The target is an acyl-CoA thioesterase from the Bacteroidota/Chlorobiota group.

Target sequence: MLKHVSKVRVRYADTDQMKVVYHGRYFEYFEQARGDMLRGLGLPYAEIERQGVLIVVIEAFAKYKKSLTYDDLLEIETTVREAPVAKIRIEYRVFREGDPDPFVEGYTVHSFLNAATGRPTRAPAQLIQLIEEALNVPGQRRA

Starting nanobody, numbered sequentially along the chain: DVQLVESGGGLVQPGGSLRLSCAASESISSNNAMAWYRQGPGEQRELVAVILADGNPLYADSVKGRFTISRDNAKNMVYLLMSNLRPEDTAVYYCNRLSGKPWGQGTQVTVSS

All structures and outcomes here are computed predictions, and none has been measured.

## Mutant 1: A53G+L98H

In the starting design, our first reference, CDR2 residue A53 rests on target G40 with a backbone-to-backbone hydrogen bond, while L98 in CDR3 packs against target L130 and E133. With A53G+L98H, predicted binding gets much worse, and no reliable pose emerges. Glycine may loosen the loop, or polar histidine may suit L130 poorly.

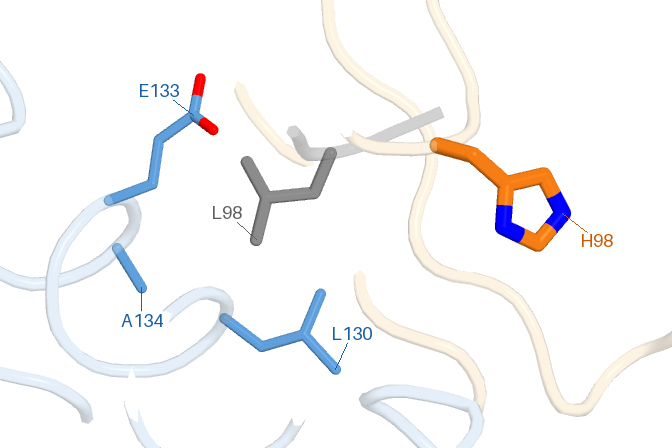
L98H near target L130, E133 and A134, overlaid on the earlier pose, with the old side chain gray, the new one orange and target residues blue. Each close-up shows one of several predicted models, with close polar atoms joined by dashes; the text follows the consensus of the predictions, so the two can differ.

## Mutant 2: L98E+S99K

Next to L98, binder S99 touches target Q129 and hydrogen-bonds to E133 through both backbone and side chain. Predicted binding deteriorates sharply versus the reference, and the placement becomes uncertain. Lysine could in principle pair with E133, but glutamate at 98 would bring like charge near it and sacrifice hydrophobic packing.

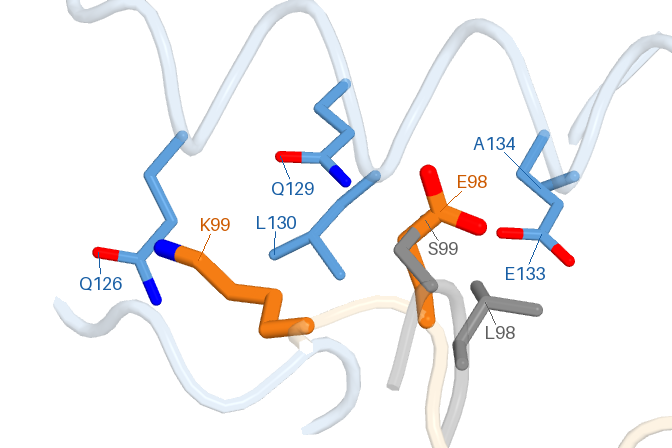
L98E+S99K overlaid on the earlier pose, near target Q129, L130 and E133.

## Mutant 3: V50L+N56F+S99H

Binder V50 grazes target V137, N56 lies against target H4 and hydrogen-bonds to the V5 backbone, and S99 bonds to E133. Together, the changes appear to strongly disfavor binding in the model, which finds no convincing pose. Phenylalanine cannot supply asparagine's side-chain hydrogen bond, and all three replacements need more room.

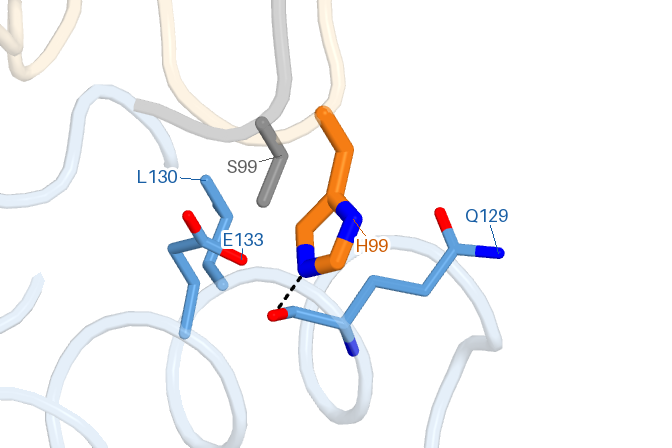
S99H beside target Q129, L130 and E133.

## Mutant 4: N31S+Y59S+S99I

N31 in CDR1 brushes target R39 and G42, Y59 in CDR2 brushes target V137, and S99 again changes. Carrying these substitutions, the binder is heavily impaired in predicted binding and lacks a dependable pose. Since 31 and 59 make only light contacts, branched isoleucine crowding position 99 is a plausible, unproven cause.

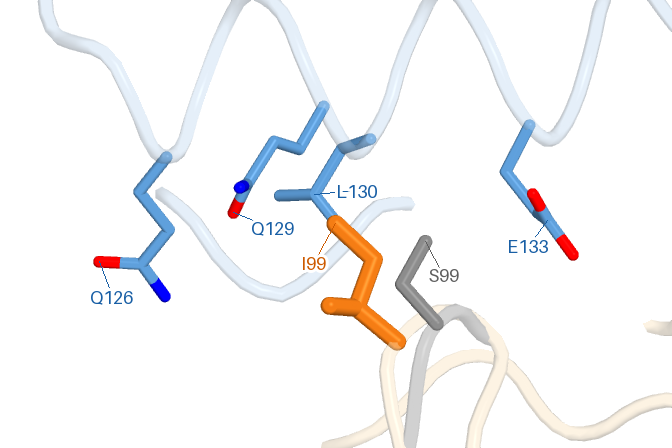
S99I with target Q126, Q129, L130 and E133.

## Mutant 5: A53V+P57T+S99A

Binder A53 sits on target G40, P57 has no lasting contact, and S99 bonds to target E133. Here predicted binding gets better, and this mutant becomes the reference.

V53 keeps the G40 backbone bond and packing, while T57 stays off the target. A99 gives up the E133 hydrogen bonds but packs on Q129 and E133, and its backbone bonds to Q129. A compact nonpolar group may fit well here, though the three changes share the credit.

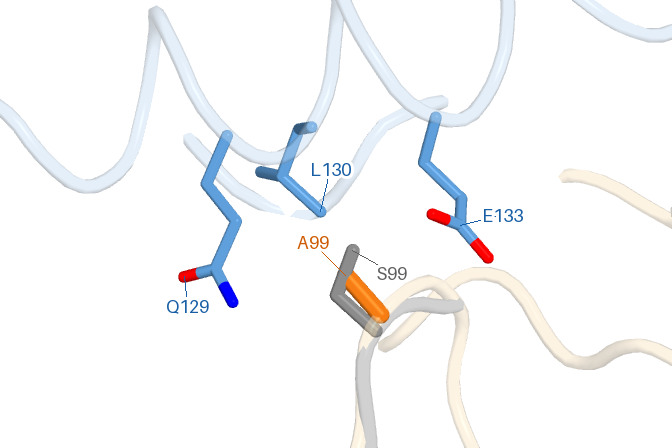
S99A against target Q129, L130 and E133.

## Mutant 6: T57L+L58Y

Binder T57 makes no steady contact, whereas L58 packs on V137 in the target's C-terminal loop. Predicted binding falls far below the reference, with no trustworthy pose. Tyrosine's ring may be too large for the space leucine fills.

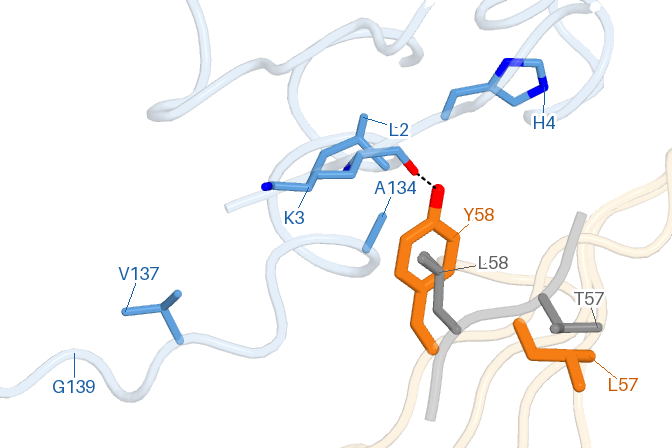
T57L+L58Y near target L2, K3, H4 and V137.

## Mutant 7: D54G+L58V+Y59D

Binder D54 packs on and hydrogen-bonds to target H4, while L58 and, lightly, Y59 touch target V137. As a set, the changes appear to disfavor binding in the model.

G54 loses H4 and V58 keeps V137. D59 gains a backbone bond to target Q140, and binder A60 now meets target P138. These additions apparently fail to offset the costs, which cannot be assigned to one change.

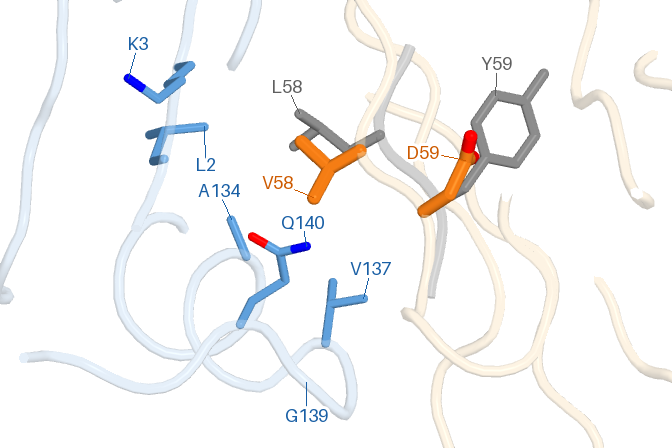
L58V+Y59D near target V137, G139 and Q140.

## Mutant 8: L52R+L58W

These two CDR2 leucines rest on target G40 and V137, respectively. With both replaced, the binder is greatly impaired in predicted binding and has no clear placement. Arginine would bring charge to a close packing contact, and tryptophan adds considerable bulk, so either could be responsible.

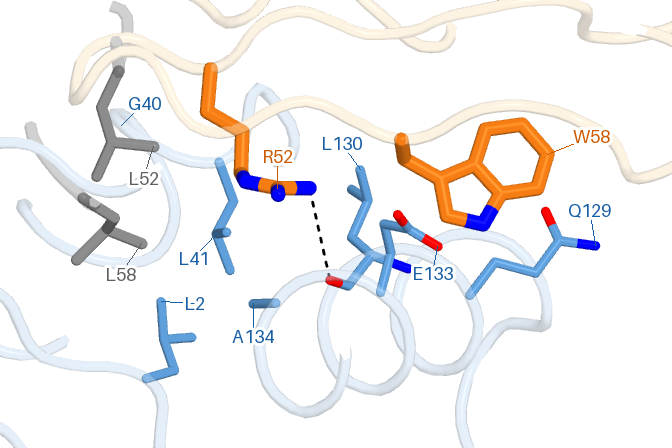
L52R+L58W with target residues including L2, G40 and L41.

## Mutant 9: N32D+T57I+A99S

N32 in CDR1 skims target G42, T57 has no stable partner, and A99 lies on target Q129 and E133. Predicted binding gets much worse, leaving no credible pose. Serine was compatible with the starting pose, so its return is hardly a full explanation; the new charge at 32 or isoleucine at 57 may contribute.

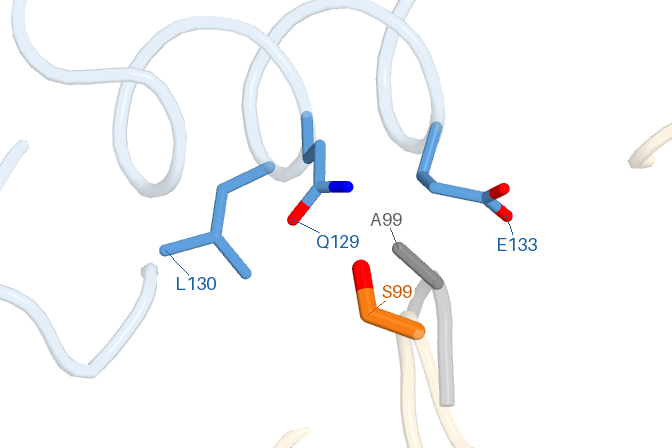
A99S beside target Q129, L130 and E133.

## Mutant 10: N56M+T57K+A99G

Binder N56 engages target H4 and the V5 backbone, T57 is free of steady contacts, and A99 packs on target Q129 and E133. Predicted binding deteriorates steeply, and the model cannot settle on a pose. Methionine, like phenylalanine earlier, cannot reproduce the V5 bond, and glycine removes alanine's packing methyl.

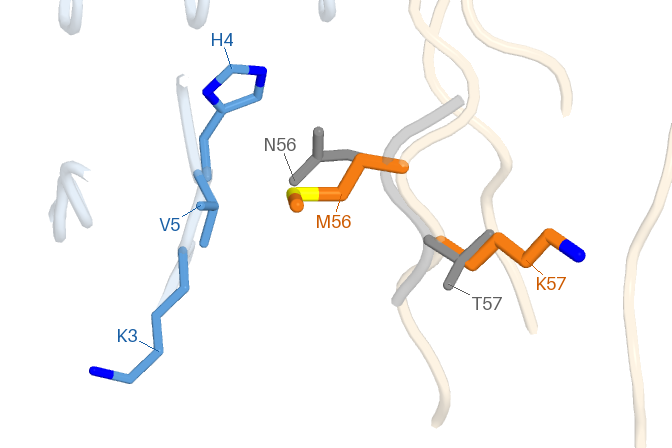
N56M+T57K near target K3, H4 and V5.

## Mutant 11: V53N+D54N+Y59L

Binder V53 holds target G40, D54 holds target H4, and Y59 just reaches target V137. The combination appears to weaken predicted binding.

N53 preserves both G40 interactions, as expected for a bond made by the backbone. N54 still bonds to H4 but no longer packs on it, and L59 gains a backbone bond to target Q140. Such modest contact differences do not clearly explain the decline.

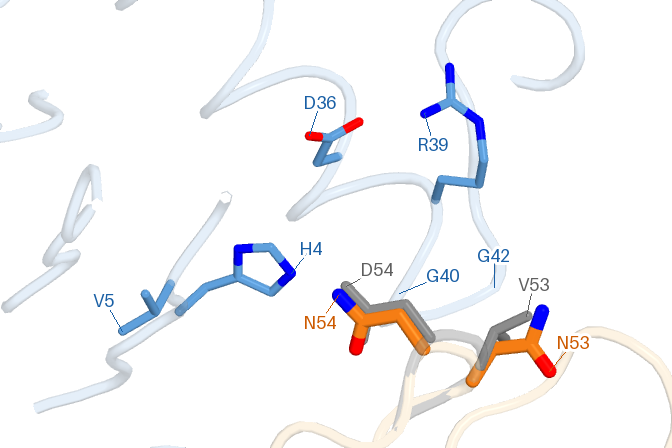
V53N+D54N near target H4, R39 and G40.

## Mutant 12: A33W+V53L+L58W

A33 in CDR1 packs on target L41, V53 on target G40, and L58 on target V137. Carrying these changes, the binder is far poorer in predicted binding, without a reliable pose. Every side chain grows, most drastically at 33, which suggests overcrowding.

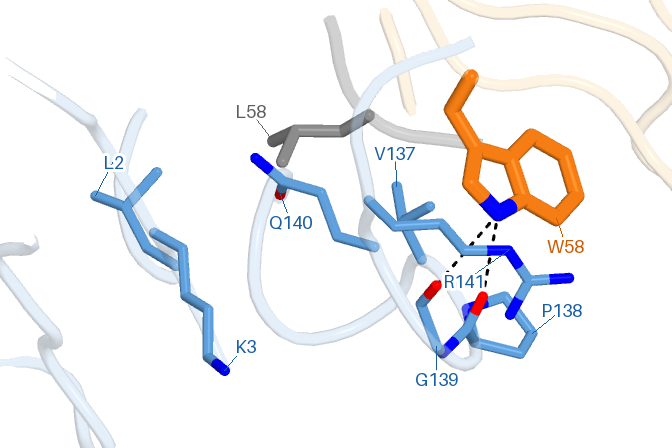
L58W near target L2, K3 and residues V137 to R141.

## Mutant 13: L58W+L98W

Binder L58 contacts target V137, and L98 contacts target L130 and E133. When both become tryptophan, predicted binding gets much worse and the pose is unresolved. Hydrophobicity alone seems insufficient. Every aromatic tried at 58 has accompanied a lost pose, as has every replacement of L98, although never as a lone change.

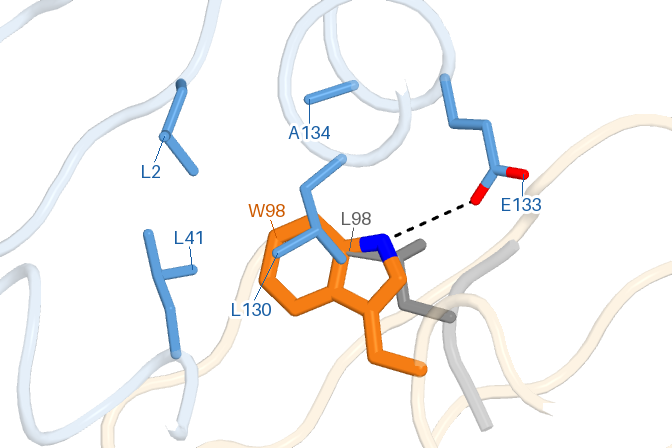
L98W among target L2, L41, L130, E133 and A134.

## Mutant 14: S29V+N31K+G55D

S29 in CDR1 and G55 in CDR2 have no steady target contacts, and N31 only skims target G42. Predicted binding improves over the reference, so all three changes are carried forward.

V29 and D55 still lack partners, and K31 remains a glancing contact. Contacts do not explain the gain; loop shape or overall electrostatics might.

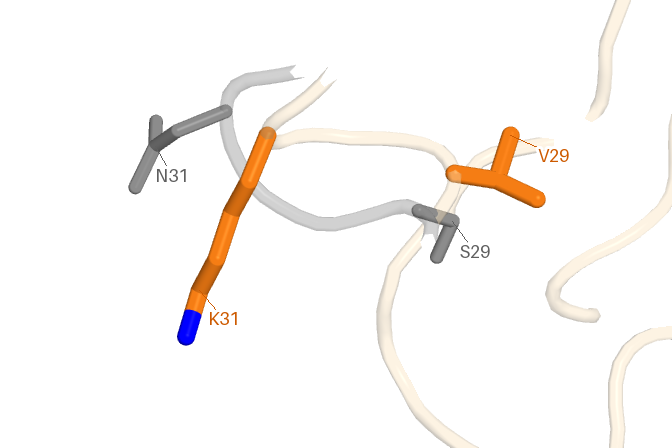
S29V+N31K, with no target residue close enough to draw.

## Mutant 15: L52M+D54G

Binder L52 packs on target G40, and D54 packs on and bonds to target H4. The pair appears to favor binding in the model and becomes the new reference.

M52 retains G40, while G54 loses H4. Flexible methionine may fit better, or glycine may relax a turn that lost its glycine at 55. D54G also appeared in the weaker mutant 7, so its own effect is unclear, but the H4 bond seems dispensable here.

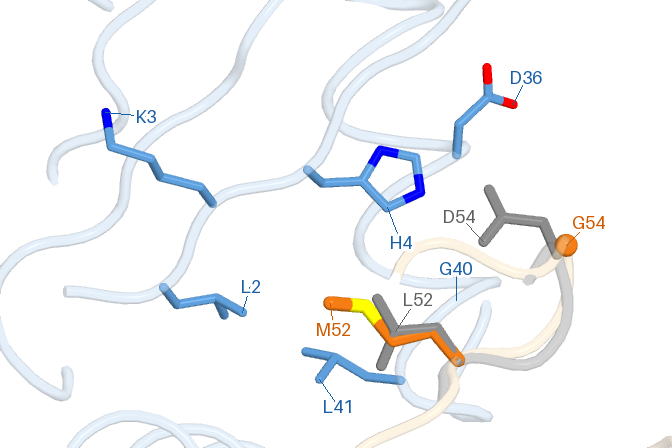
L52M+D54G near target H4, G40 and L41.

## Mutant 16: Y59I+A99Y

Binder Y59 lightly touches target V137 and Q140, and A99 now only packs on target Q129 and E133. With these changes, the binder is severely impaired in predicted binding.

I59 keeps the light contacts, Y99 keeps the packing and hydrogen-bonds to Q129, and binder L58 gains target L2 and A134. More contacts need not mean a better fit: accommodating tyrosine may strain the interface.

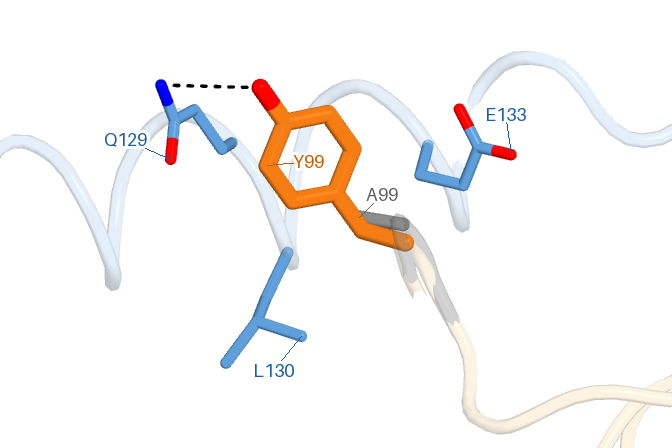
A99Y against target Q129, L130 and E133.

## What this target wants

The best design is mutant 15, which has a confidently modelled interface and far better predicted binding than the start. It carries S29V+N31K+L52M+A53V+D54G+G55D+P57T+S99A.

Final sequence: DVQLVESGGGLVQPGGSLRLSCAASESIVSKNAMAWYRQGPGEQRELVAVIMVGDNTLYADSVKGRFTISRDNAKNMVYLLMSNLRPEDTAVYYCNRLAGKPWGQGTQVTVSS

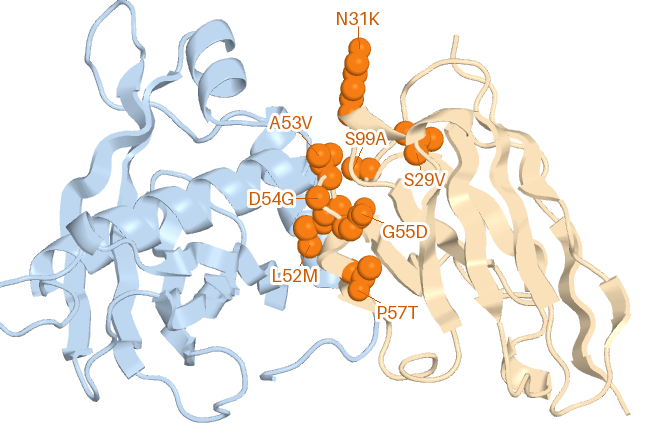
The final complex, with the target pale blue, the binder pale orange and side chains that differ from the start as orange spheres.

The predictions favor compact packing on the target helix bearing Q129, L130 and E133: leucine at binder 98 and alanine at 99, with framework Y37 hydrogen-bonding to E133. At target G40 and L41, they favor small A33, nonpolar, flexible M52, and V53 with its backbone bond. Binder N56 supplies the polar side chain that reaches the target's V5 backbone, whereas a bond from 54 to target H4 looks optional. Framework L47, E46 and D61 rest on target V137, P138 and G139, respectively, and binder 58 is best left leucine.

The predictions argue against aromatics at binder 33, 58 and 98, large side chains at 99, charge at 52 or 98, and losing the hydrogen bond at 56. Every mutant combined several changes, so these preferences remain inferences from groups of substitutions.